A proline in a short loop between two strands, with an aspartate right beside it, is the landmark of this site on a DUF2116 family Zn-ribbon domain-containing protein from Crocinitomicaceae. The binder is a 122-residue nanobody (VHH), numbered sequentially along its chain rather than by an antibody scheme. All structures and binding changes here are computed predictions, and none is confirmed by measurement.

Target sequence: MKAVICENCKEEFKGRSNKKFCSSSCKNQFHNQRNKEKNALFTALNRQLQRNYSVLNQTFDIYRSSPVKLEILEKQGFSTDYHTHNFNAPDGSRYVMIYDLGYKHAFDNQVQIVQMEVELN

Starting nanobody: QVQLQESGGGLVQAGGSLRLSCAASGRIFSEYVMGWFRQAPGKEREFVAAVRGNGEPIYNADSVKGRFTISRDNAKNTVSLQMNSLKPEDTAVYYCAAQRTDTDTNRISLYWGQGTQVTVSS

Predicted starting complex, target first:
Amino acid sequence: MKAVICENCKEEFKGRSNKKFCSSSCKNQFHNQRNKEKNALFTALNRQLQRNYSVLNQTFDIYRSSPVKLEILEKQGFSTDYHTHNFNAPDGSRYVMIYDLGYKHAFDNQVQIVQMEVELN
Amino acid sequence: QVQLQESGGGLVQAGGSLRLSCAASGRIFSEYVMGWFRQAPGKEREFVAAVRGNGEPIYNADSVKGRFTISRDNAKNTVSLQMNSLKPEDTAVYYCAAQRTDTDTNRISLYWGQGTQVTVSS
């Protein structure tokens, strides 16, 4: 057996050279920390998507089909960098979608908000 | 509720032609923008062509380039896509779509067919 370094606690232990952890406890702690880091990133991205959706929904309730200046959305925390998908609709419009809500660009830096009522056949 | 059924897909040699048809069931066919999308393996669904209730066509000019013609028959509740000068890159599943926009609520109702396979061989 050779001296190896535990990837979690950084202590030397005796084991095969392909062993990563000195114990089940260190293995679990390492993976738990890695999962926390991934979850933090995931949470931050999802929070921005949720904020974008909330801003679209509140604005849609007021303006419906009327164009809205994009800066009004941005002042409420909306970010155009985050969306779930793009959709080229049969009517020739291109929508940026966040789940079932979306927007298309209009003149004078405005957007028009839509809600999709999608039922797949 | 609108149900859409495509037909006319199949295997064709490059340079050949196919005519896709989509039968629609439900009320008030003329209120819908009817169209075709396609999806090749590993690619996103792509707009091909649409036709408004008044017969005005809308094409994805880059992909169609005058090779495809869309038409509708409001009496038969059908929309058709005539595809000429087919190329291997036209190989995809073609989906019929129907869109109605409620102008009062600005809600969009969108319905999809099951798709029909078009395969263009060299």

In the starting model, the nanobody surrounds target P90 with V33 from CDR1, F37 from the framework, A50 from CDR2, and Q99 and L110 from CDR3. Binder R52 and Q99 hydrogen-bond to the neighbouring target D91. Further along, CDR3 runs beside the target strand from I113 to E117 and reaches target F60 and the R64–S65 loop. Each candidate is built on the working design, meaning the best so far, and compared with it.

For this binder, V33->R + R107->Y + L110->W is predicted to hinder binding severely. Before the change, V33 rests on target P90 and D91, R107 hydrogen-bonds to target Q115 and lies against E117, and L110 covers target F87 and P90. The variant cannot be placed on the target with confidence, so its contacts are unknown. Larger side chains at 33 and 110 may crowd the proline, but no single mutation can be blamed.

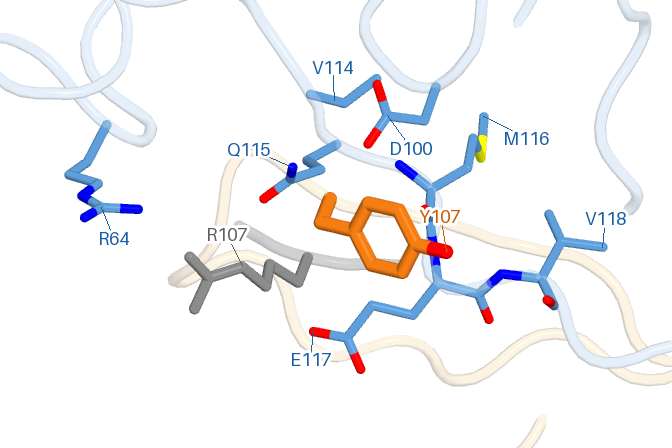
R107->Y, with the variant laid onto the earlier pose, near target R64, Q115 and E117; the old side chain is gray, the new one orange and the target's residues blue. Only one of the repeated predictions is pictured each time, with dashes for its possible hydrogen bonds; the discussion ignores those that don't recur across predictions.

Incorporating T103->V + T105->N + N106->Q is expected to reduce affinity sharply. The two CDR3 threonines only graze the target, T103 at S65 and T105 at F60 and R64. Binder N106 is more engaged, lying against target F60 and S65 and hydrogen-bonding to the backbone of I113. No reliable pose emerges for the variant. Glutamine's extra methylene could push the amide past its partner, although the threonine mutations may contribute too.

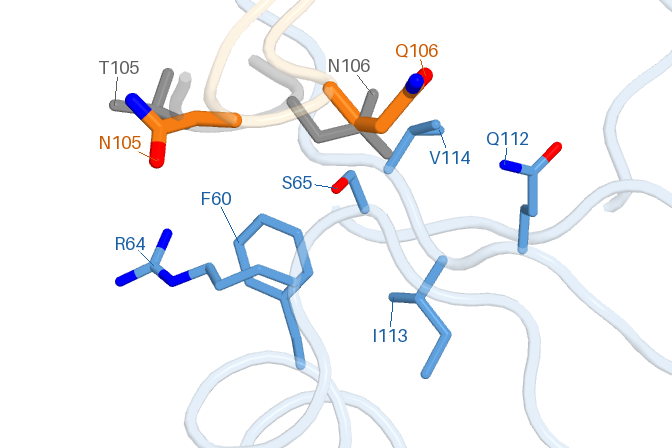
N106->Q and T105->N beside target F60, R64, S65 and I113.

With A50->V, predicted binding deteriorates greatly versus the working design. The methyl group of this CDR2 alanine sits directly against target P90, and with valine the model finds no trustworthy arrangement of the complex. Since this is the only mutation, the likely reading is that the space beside the proline ring is too tight for a branched side chain.

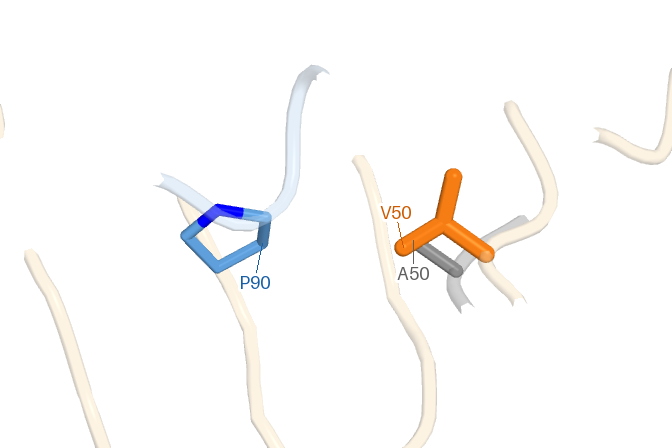
A50->V next to target P90.

The L110->V variant is modelled to bind the target about as well as the working design. Valine keeps the leucine's contacts with target F87 and P90, and the adjacent binder S109 settles against target E117. A shorter aliphatic group appears sufficient to cover this hydrophobic patch, without offering any advantage.

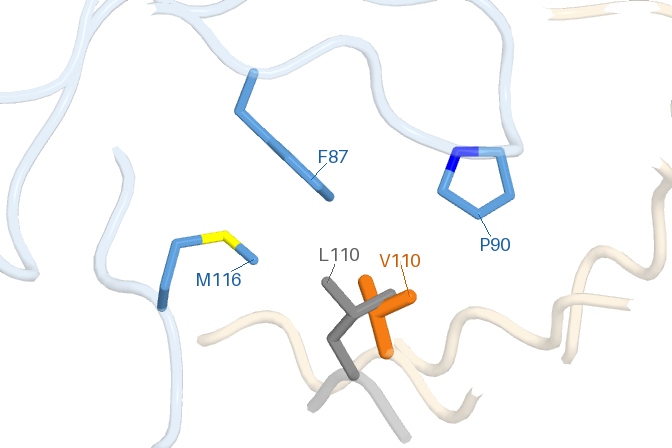
L110->V with target F87, P90 and M116.

According to the prediction, the L110->S variant binds no differently from the working design. Serine still touches target P90 but no longer reaches F87. Elsewhere on the binder, W112 picks up target P90, and F47 and A50 meet target D91 while I58 leaves it. These adjustments may make up for the missing leucine. The starting design, with L110, remains the working design.

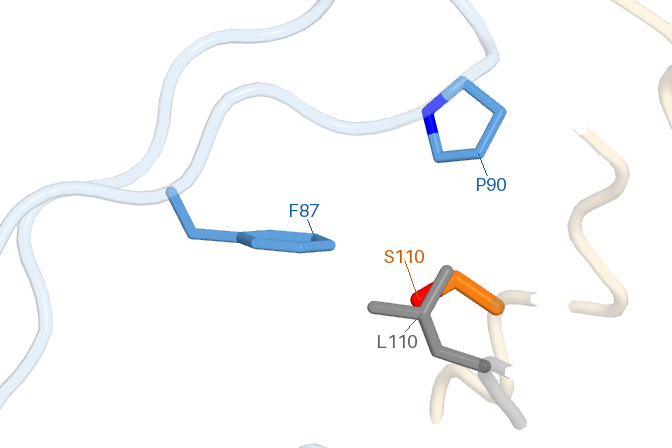
L110->S facing target F87 and P90.

For this binder, I58->F + R107->I + I108->V is predicted to help binding greatly. In CDR2, position 58 trades contact with target D91 for G92. In CDR3, I107 gives up the arginine's hydrogen bond to target Q115 and stays against E117, but it also removes a positive charge that sat close to target R64. V108 loses target Y95 while keeping the contacts with V114 and M116 and the backbone pairing with Q115 and E117.

Around them, binder T103 and T105 form backbone hydrogen bonds to target S65 and R64 respectively, L110 reaches target M116, and F37 leaves target A89. Relief of charge repulsion plausibly lets CDR3 settle against the R64 loop, and the β-branched isoleucine and valine suit an extended strand. The individual shares of the gain are unknown, and all three mutations enter the working design.

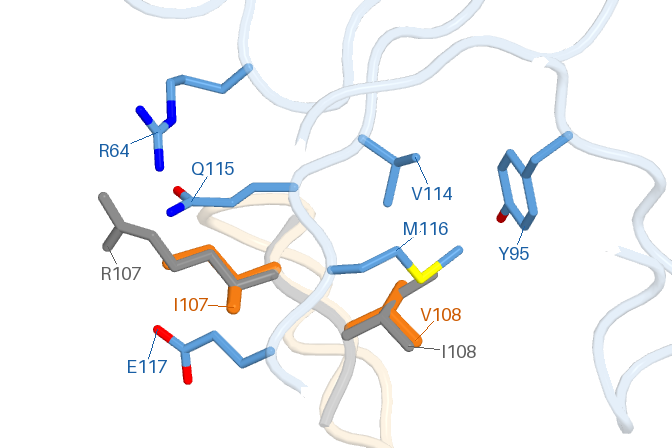
I108->V and R107->I along target V114 to E117, with R64 and Y95 also drawn.

Incorporating F58->G is expected to boost affinity. The phenylalanine lies against target G92, whereas glycine makes no lasting contact of its own. Its neighbour, binder Y59, gains a hydrogen bond to the backbone of target P90, and L110 loses M116. Removing the ring may give CDR2 the room or flexibility to sit better against the loop. G58 is carried forward, so the working design now contains G58, I107 and V108.

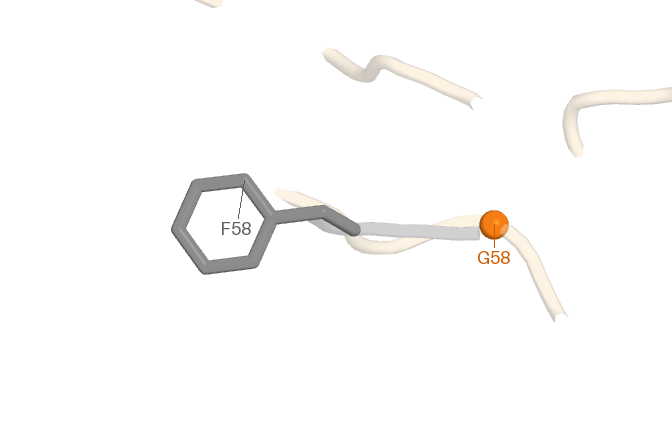
F58->G, with the old binder laid onto the new pose and no target residue close enough to be drawn.

With T105->S, predicted binding holds steady versus the working design. T105 is at the edge of the interface, only brushing target F60 and R64, and serine makes a backbone hydrogen bond to R64. Such a bond needs no particular side chain, and the threonine's methyl group seems to add little. The mutation is not kept.

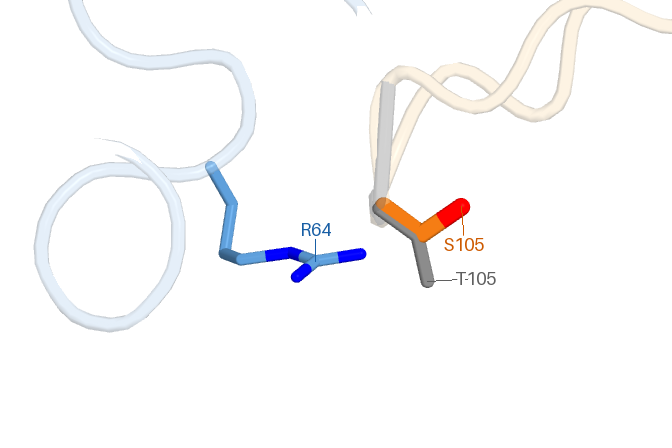
T105->S near target R64.

The R52->I + Y59->I + L110->A variant is modelled to bind the target far worse. In the working design, R52 and Y59 hydrogen-bond to the backbone of target D91 and P90 respectively. L110 lies against target F87, P90 and V118 and pairs its backbone with E117 and E119. Neither isoleucine holds a contact, and A110 retains only P90. Binder V33 also leaves the proline, and new contacts from F37, F47 and A50 to the same loop evidently do not compensate. Both the loop and the strand lose partners, so the cost cannot be assigned to one mutation.

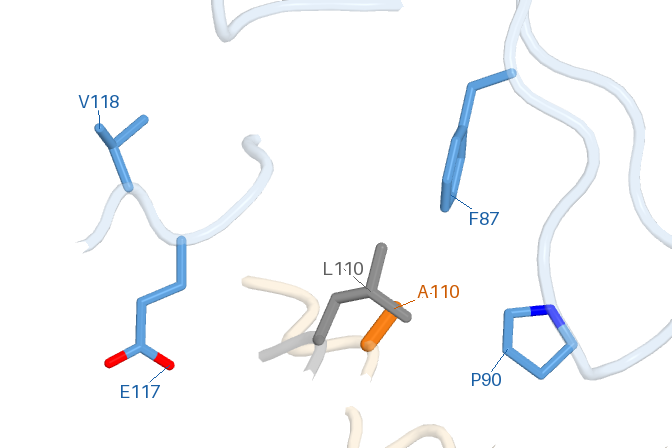
L110->A with target F87, P90, E117 and V118.

According to the prediction, the N106->I variant binds much worse than the working design. Here N106 touches target S65, hydrogen-bonds to the backbone of I113 and pairs its own backbone with Q115. With isoleucine, the placement of the nanobody becomes uncertain. A branched, nonpolar side chain cannot replace the amide's hydrogen bonding and may fit poorly in this polar corner, which suggests that the position helps anchor CDR3.

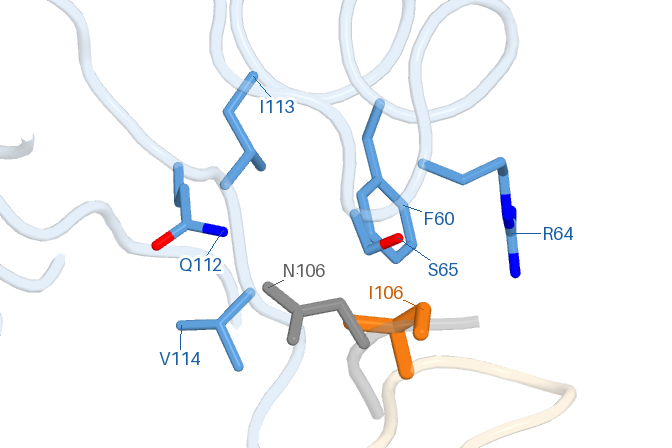
N106->I among target F60, R64, S65 and I113.

For this binder, L110->N is predicted to hinder binding. Asparagine still touches target F87 and P90, but the V118 contact and the backbone pairing with E117 and E119 disappear. Binder V33 comes off the proline, R52 loses its hydrogen bond, and Y59 switches from the backbone of target P90 to that of D91, while F37 and F47 pick up target A89 and G92. Polarity alone is an incomplete explanation, because serine is tolerated in the starting design. Leucine may matter more now that this position also pairs with the target strand.

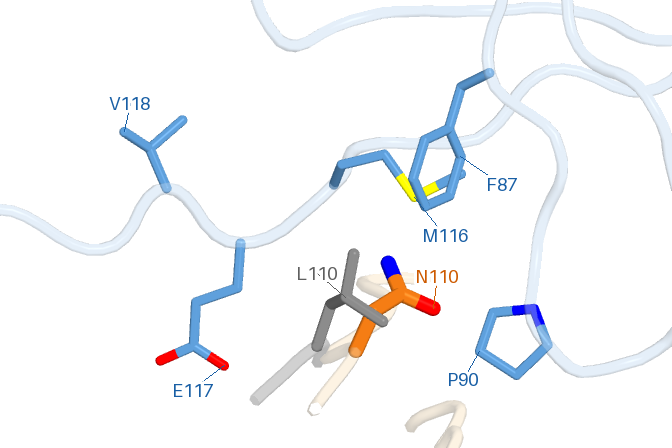
L110->N with target F87, P90 and M116 to V118.

Incorporating T105->E is not expected to alter affinity. Where threonine makes only glancing contact, glutamate lies against target R64 and forms both a salt bridge and a backbone hydrogen bond with it. Binder F47 and L110 also gain target P90 and M116 respectively. A salt bridge at the rim probably competes with water, so it can look attractive and yield little. The working design keeps T105.

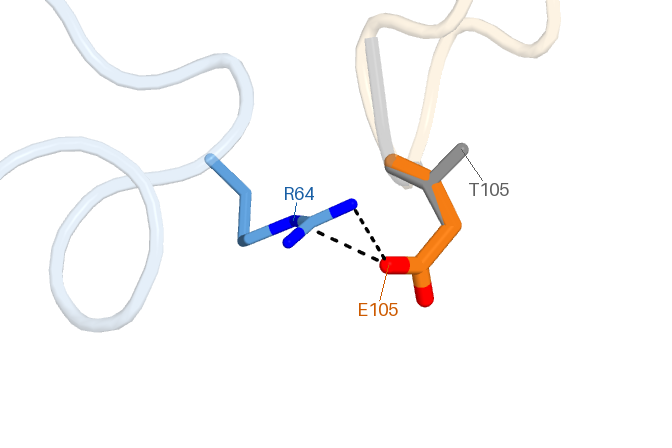
T105->E beside target R64.

With D104->E + N106->H + Y111->K, predicted binding stays level with the working design. Position 104 goes from skimming target R64 and S65 to having no stable contact. H106 gives up the asparagine's bonds to target I113 and Q115, instead resting on R64 and hydrogen-bonding to the side chain and backbone of S65. K111 keeps the tyrosine's contact with target E119, extends to L120 and N121, and hydrogen-bonds to the L120 backbone.

Binder I107 and L110 gain contacts as well, while T103 loses its bond to target S65 and V108 leaves M116. Gains and losses seem to cancel. Histidine shows that position 106 can accept another hydrogen-bonding residue, at least in this combination, but none of these mutations is kept.

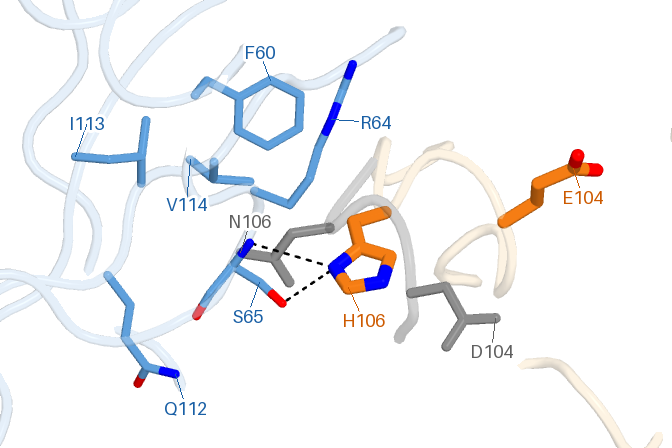
N106->H and D104->E near target F60, R64, S65 and I113.

The V33->I + Y59->L + Q99->S variant is modelled to bind the target far more weakly. I33 preserves the valine's contacts with target P90 and D91, but L59 loses the tyrosine's hydrogen bond to the P90 backbone. Q99 normally touches both loop residues and hydrogen-bonds to the side chain and backbone of D91, whereas the shorter serine touches only P90. Binder R52 also lets go of D91, and F47 gains the proline. The loss of polar partners for D91 is a plausible cause, though this candidate cannot separate the mutations.

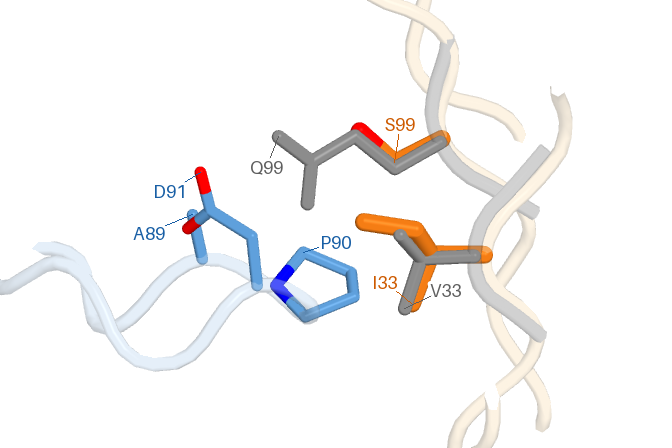
Q99->S and V33->I at target A89, P90 and D91.

According to the prediction, the Y59->T variant binds about the same as the working design. Threonine drops the hydrogen bond to the target P90 backbone and makes no persistent contact in its place. That bond therefore looks dispensable. It is unlikely to explain the benefit of G58 by itself, or the large losses in the combinations that replace Y59. The tyrosine stays.

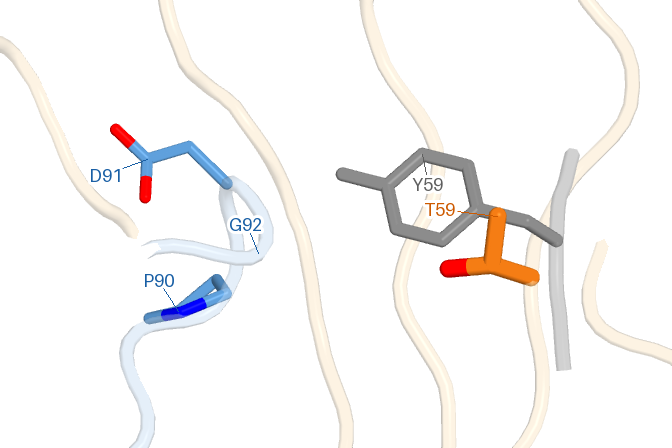
Y59->T near target P90, D91 and G92.

For this binder, T101->R is predicted to hinder binding. The CDR3 threonine scarcely reaches target D91, while arginine forms a salt bridge with it and a hydrogen bond to target Y95. Binder N106 gains target F60, but T103 loses its backbone bond to S65. The contacts do not readily explain the decline, although fitting a long, charged side chain here may disturb CDR3.

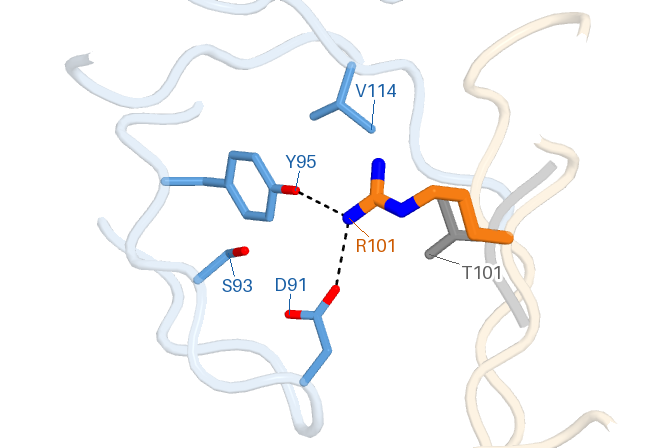
T101->R with target D91, S93, Y95 and V114.

Incorporating Q99->V is expected to reduce affinity sharply. Valine touches target P90 but loses all of the glutamine's interactions with D91. Binder L110 also comes off the proline, while F47 moves onto it. This single mutation isolates the importance of position 99. Together with the serine-containing candidate, it suggests that the side chain needs both the reach and the polar tip to engage D91.

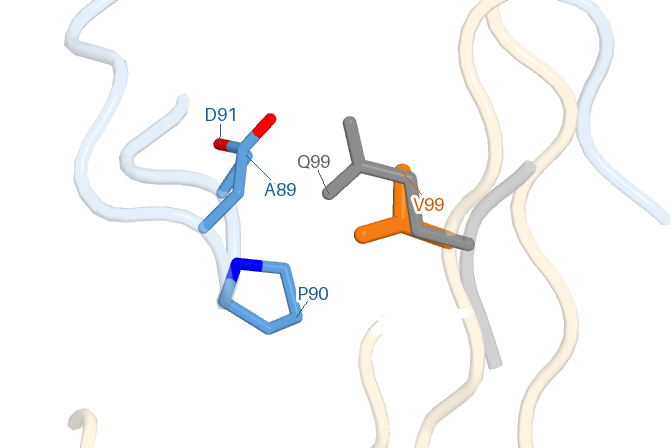
Q99->V at target A89, P90 and D91.

The best design overall carries I58->G + R107->I + I108->V. It is predicted to bind far better than the starting nanobody, and its interface is modelled with confidence.

Final nanobody: QVQLQESGGGLVQAGGSLRLSCAASGRIFSEYVMGWFRQAPGKEREFVAAVRGNGEPGYNADSVKGRFTISRDNAKNTVSLQMNSLKPEDTAVYYCAAQRTDTDTNIVSLYWGQGTQVTVSS

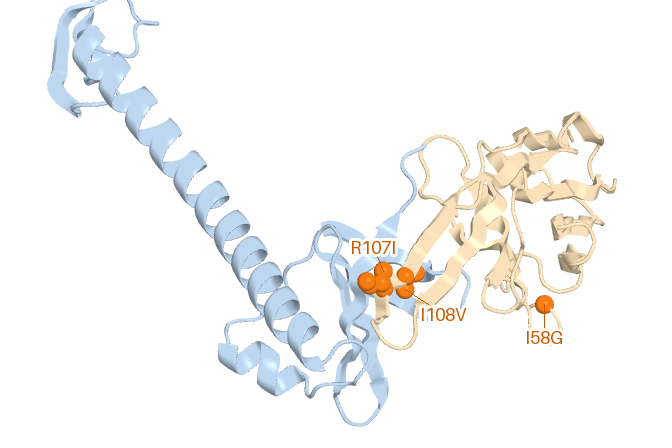
The whole final complex, with the target in pale blue, the binder in pale orange and the side chains that differ from the start as orange spheres.

The predictions favor a binder that fits closely around the target's P90–D91 loop while pairing CDR3 with the strand from Q115 to E119. At the loop, they favor a small alanine at binder position 50, glutamine at 99 to hydrogen-bond with target D91, and glycine over phenylalanine at 58. V33, F37 and R52 complete that surface, and W112 covers target F87, though none of these is tested alone.

Along the strand, the predictions favor a hydrogen-bonding residue such as asparagine at 106, the uncharged, β-branched I107 and V108 as introduced together, and leucine at 110 against target F87, P90 and V118. Positions 59 and 105 tolerate the single substitutions tried, without gain. The changes to avoid are added bulk at 50, short or nonpolar side chains at 99, isoleucine at 106, asparagine at 110, arginine at 101 and, more tentatively, positive charge near target R64. Neither salt bridge introduced, to target R64 or to D91, improves predicted binding.